A phenylalanine on a helix of the target, an endonuclease from Candidatus Magasanikbacteria, lay ringed by hydrophobic side chains of the starting nanobody.

Target sequence: MRGYLYLIRSYNCKRPYLGSCFDVEKRIKEHNCGKNKSTKGKGPWLLDKCWVFDDIVKARKAEYTIKKMKIKLSAEFIEKLVERPE

Starting nanobody: EVQLVESGGGLVQAGDSLRLSCTASGRISSNYVMAWFRQAPGKEREFVSVIRWRSGSTDYADSVRGRFSISADSAKNTVYLQMNSLKPEDTAVYYCAVFDVTYNSSGNPADLQAHWGQGTQVTVSS

That residue, Phe77, formed a nonpolar surface with target Met69, Ile71 and Leu81, flanked by the charges of Glu76 and Lys80. Numbering is sequential along each chain and follows no antibody scheme. All structures and outcomes were computed, and none was confirmed by experiment. Each candidate was compared with the parent sequence, the best design up to that point.

With A35L in CDR1 and N108W in CDR3, the binder was predicted to bind about equally well. Leu35 reached target Phe77 and Leu81, where alanine had only grazed the former, and Trp108 exchanged target Phe53 for Arg2 and Val52. Binder Phe37 lost Phe77, so the added bulk seemed merely to redistribute contacts. Neither substitution was kept.

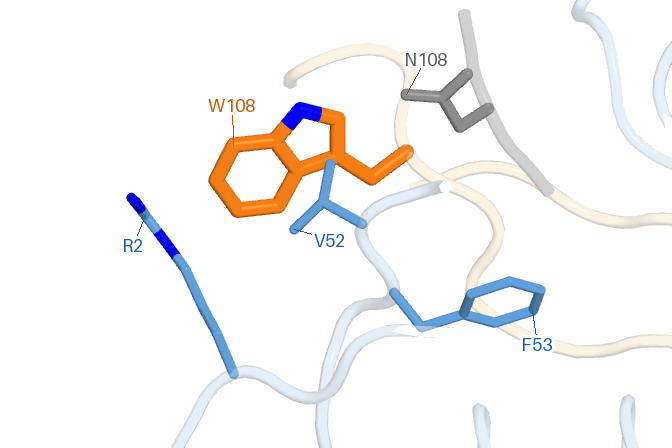
N108W near target Arg2, Val52 and Phe53, with the old binder laid onto the new pose (old side chain gray, new orange, target blue). Throughout, dashed lines are the polar contacts of just the one model drawn; the text counts only contacts that most of the models share.

After N108Y and P109G, the binder likely bound as before, and the parent sequence stood. Tyr108 moved from target Phe53 to Val52 and Glu83, while glycine gave up the proline's packing against target Phe53 and Val82. Gain and loss may have cancelled.

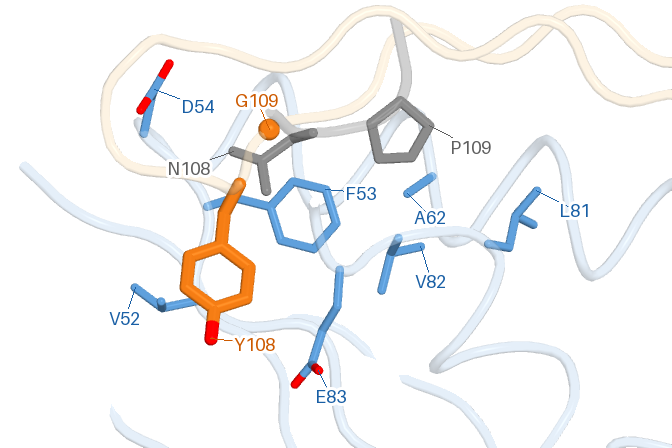
N108Y and P109G beside target Val52, Phe53, Val82 and Glu83.

Pairing N108Y with A110S greatly improved predicted binding. Where asparagine had touched only target Phe53, Tyr108 also lay against Asp54 and Lys58 and hydrogen-bonded to Asp54 and Arg84. Ser110 rested on target Lys61 in place of a backbone hydrogen bond. A ring tipped with a hydroxyl suits such a partly charged surface, and binder Pro109 or Ser110 may have helped position it. This candidate became the parent sequence.

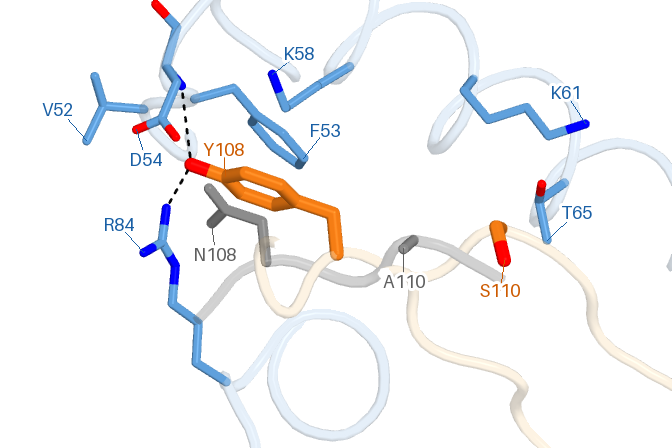
N108Y and A110S among target Phe53, Asp54, Lys58, Lys61 and Arg84.

Following R52K in CDR2 and P109R in CDR3, the modelled complex was less stable. Lys52 formed a salt bridge with target Glu83 but lacked arginine's hydrogen bonds to the target backbone. Arg109 extended beyond target Val82 to Trp51 and Phe53, and the pose shifted, breaking the salt bridge between binder Arg65 and target Glu76. The displacement perhaps outweighed the new contacts.

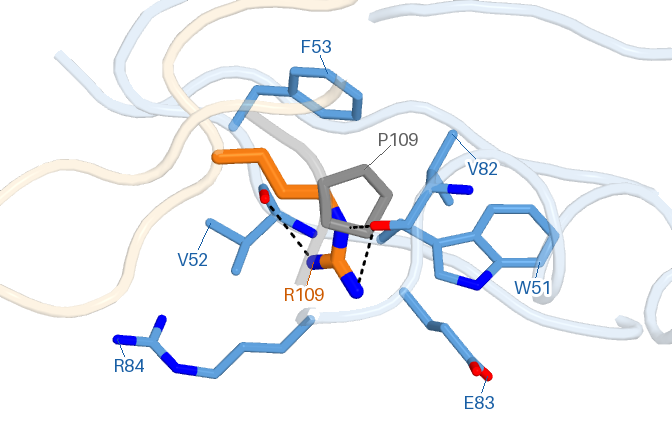
P109R near target Trp51, Phe53 and Val82, with the old binder laid onto the new pose.

Relative to the parent sequence, R52A with G107E greatly weakened the predicted association. Arg52 had bonded to the backbone of target Lys80 and Glu83, which an alanine side chain cannot do, and Gly107 of CDR3 had skirted target Arg84 and Pro85. The candidate could not be placed reliably, so its contacts offered no explanation.

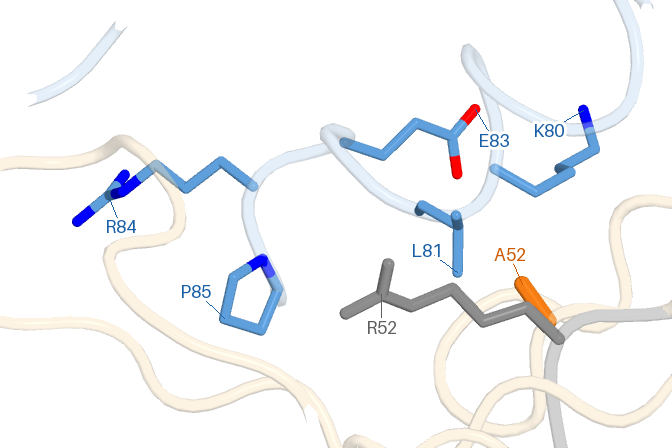
R52A beside target Lys80, Glu83 and Pro85.

With V33Y in CDR1 and D59T in CDR2, the binder was expected to bind far worse. Tyr33 bonded to the backbone of target Lys80 but surrendered valine's contact with Leu81, possibly because the ring was too large. Thr59 stayed against target Glu76 and bonded to Lys80, while binder Arg65 lost its bridge to Glu76.

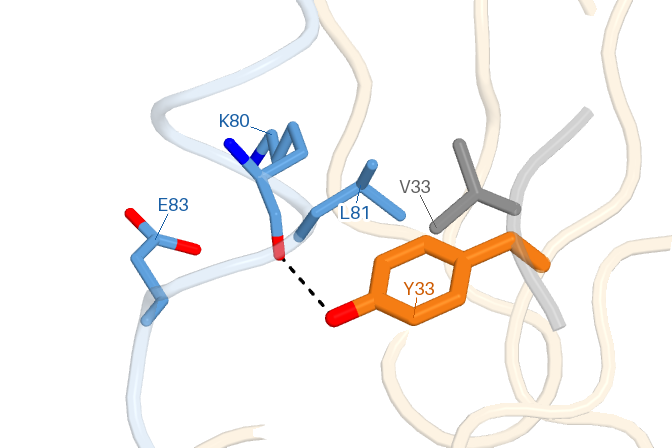
V33Y beside target Lys80, Leu81 and Glu83.

After S57P in CDR2 and V101N in CDR3, the binder likely bound much more loosely. Proline has no hydroxyl, and serine's hydrogen bond to target Lys80 disappeared. Asn101 bonded to the backbone of target Leu81, which valine had scarcely reached, but the pose shifted, perhaps because proline distorted CDR2.

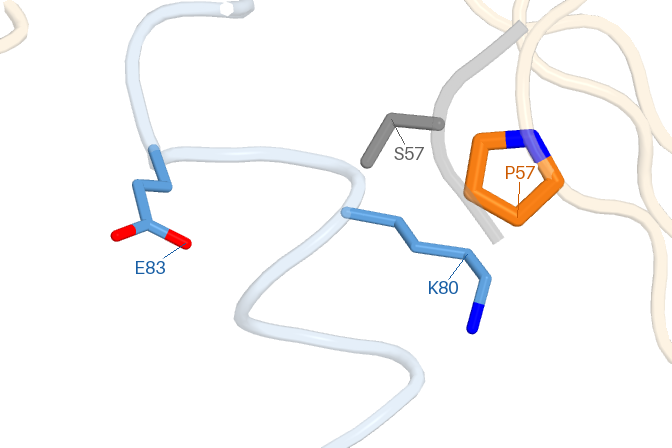
S57P near target Lys80 and Glu83.

The CDR3 substitutions N104D and Q113K improved predicted binding and were carried forward. Neither original residue had made a lasting contact. Asp104 now formed a salt bridge with target Lys58, whereas Lys113 remained unengaged, making the new charge pair the likelier cause, although it was not tested alone.

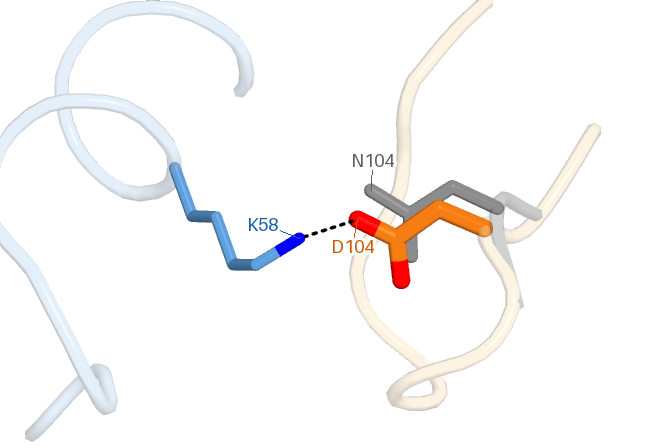
N104D beside target Lys58.

Following R52K and L112V, the modelled complex was more stable, and both entered the parent sequence. Lys52 preserved the salt bridge that arginine had by then formed with target Glu83, and bonded to the backbone of Glu83 instead of Lys80. In CDR3, the shorter Val112 kept target Met69 and traded Leu81 for Thr65. Binder Phe99, Ser110 and Asp111 gained contacts with target Ile71, Thr65 and Lys68, respectively, suggesting a better-seated loop. R52K had thus accompanied both a loss and a gain, so its own effect remained uncertain.

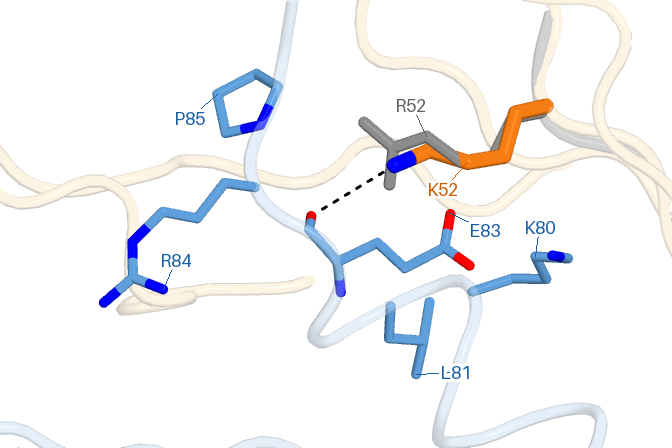
R52K beside target Lys80, Glu83 and Pro85.

Compared with this parent sequence, V33T with S57L greatly weakened the computed association. The more polar Thr33 retained target Leu81 but lost Lys80, and Leu57 could not replace serine's hydrogen bond to that lysine. Binder Lys52 also lost its bridge to target Glu83. Both substitutions plausibly loosened the hold around Lys80.

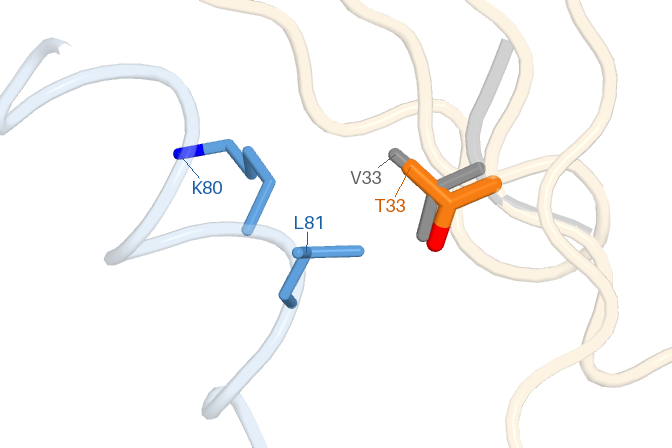
V33T beside target Lys80 and Leu81.

With V33I and Y108N, the binder was predicted to bind worse. Ile33 touched the same target residues as valine. Asn108 still met target Phe53 and Lys58 but lost the tyrosine's packing and hydrogen bonds at Asp54, which pointed to position 108 without excluding a cost from isoleucine.

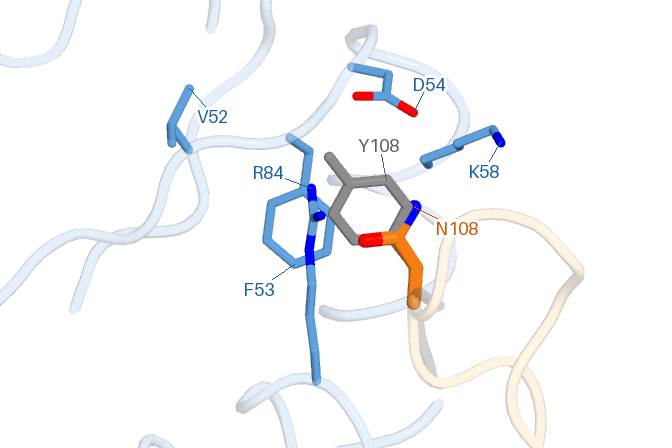
Y108N among target Phe53, Asp54 and Lys58.

After Y103F and P109V in CDR3, the binder likely bound about as tightly, and neither was adopted. Phe103 kept target Pro85 but lost the hydrogen bond to the Leu81 backbone. Val109 held target Val82, as proline had, and added Ala62. Either the hydroxyl mattered little or the extra packing compensated.

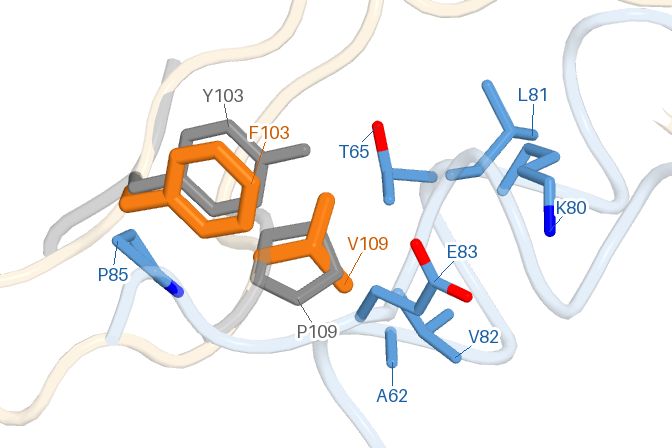
P109V and Y103F near target Ala62, Leu81, Val82 and Pro85.

S55K in CDR2 with D111L in CDR3 had no clear effect on predicted binding, leaving the parent sequence unchanged. Lys55 reached target Glu83 from a previously unengaged position, while Leu111 forfeited aspartate's salt bridge with target Lys68. Binder Lys52 lost its own bridge to Glu83, as though the lysines competed for one carboxylate.

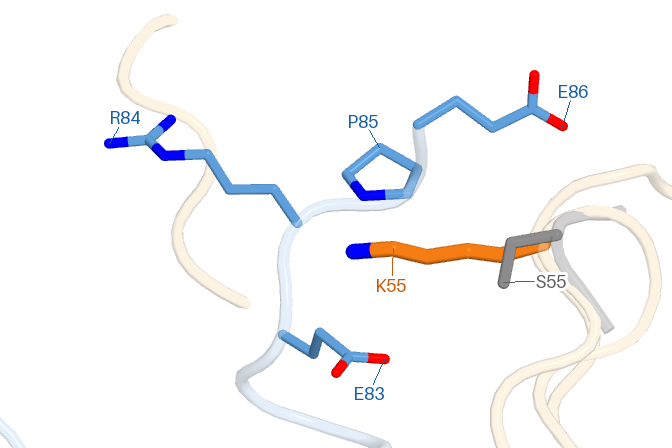
S55K near target Glu83, Arg84, Pro85 and Glu86.

Following T58D and D59Y in CDR2, the modelled complex was much less stable. Position 58 remained at the fringe of target Lys80, and Tyr59 added a hydrogen bond to the existing contact with target Glu76. However, binder Arg65 lost Glu76 and binder Phe47 lost target Ser74, so the larger ring or the relocated charge may have disturbed the framework's fit.

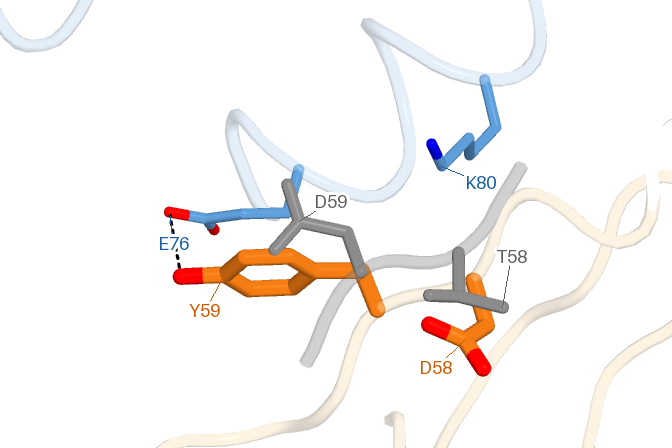
D59Y and T58D beside target Glu76 and Lys80.

Relative to the parent sequence, T58I with F99Y weakened the predicted association. Ile58, like threonine, hardly engaged the target. In CDR3, Tyr99 kept target Met69 and Phe77 but lost Ile71, consistent with a hydroxyl being poorly accommodated on a nonpolar surface.

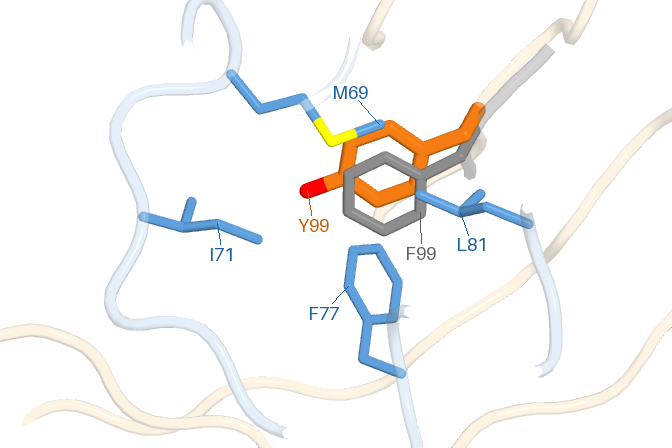
F99Y among target Met69, Ile71, Phe77 and Leu81.

With G107E and V112T, the binder was expected to bind far worse. Glu107, like glycine, only brushed target Arg84 and Pro85, and formed no salt bridge. Thr112 kept target Met69 but lost Thr65, and binder Phe99 left target Ile71. These modest changes did not fully explain the loss; the loop may have needed glycine's backbone freedom.

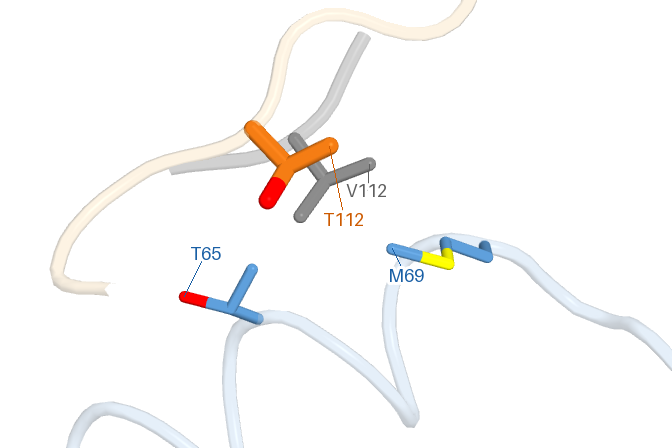
V112T beside target Thr65 and Met69.

The best design overall carried R52K, N104D, N108Y, A110S, L112V and Q113K, and was predicted to bind far better than the starting nanobody, in a confidently modelled complex.

Final sequence: EVQLVESGGGLVQAGDSLRLSCTASGRISSNYVMAWFRQAPGKEREFVSVIKWRSGSTDYADSVRGRFSISADSAKNTVYLQMNSLKPEDTAVYYCAVFDVTYDSSGYPSDVKAHWGQGTQVTVSS

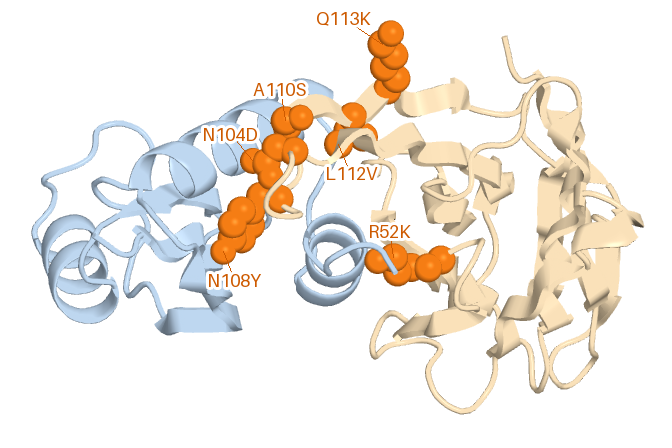
The whole final complex, with the target pale blue, the binder pale orange and side chains that differ from the start as orange spheres.

For this target, the predictions favored a hydrophobic center with well-matched polar edges. Binder Phe37, Phe47, Phe99, Val112 and Trp116 covered the target surface of Met69, Ile71 and Phe77. At one edge, the preferred binder offered a tyrosine at 108 to target Phe53 and Asp54, an acid at 104 to target Lys58, a compact nonpolar residue at 109 to target Val82, and a serine at 110 to target Lys61 and Thr65. Around target Lys80 and Glu83, it presented a valine at 33, a small hydrogen-bonding residue at 57 and a positive charge at 52.

The predictions disfavored candidates that replaced binder Val33, Ser57 or Asp59, placed glutamate at 107 or arginine at 109, or introduced a hydroxyl at 99 or 112. Because substitutions came in pairs, each single-position preference remained an inference. New contacts repeatedly failed to raise predicted binding when established ones, such as the bridge from binder Arg65 to target Glu76, were lost in exchange.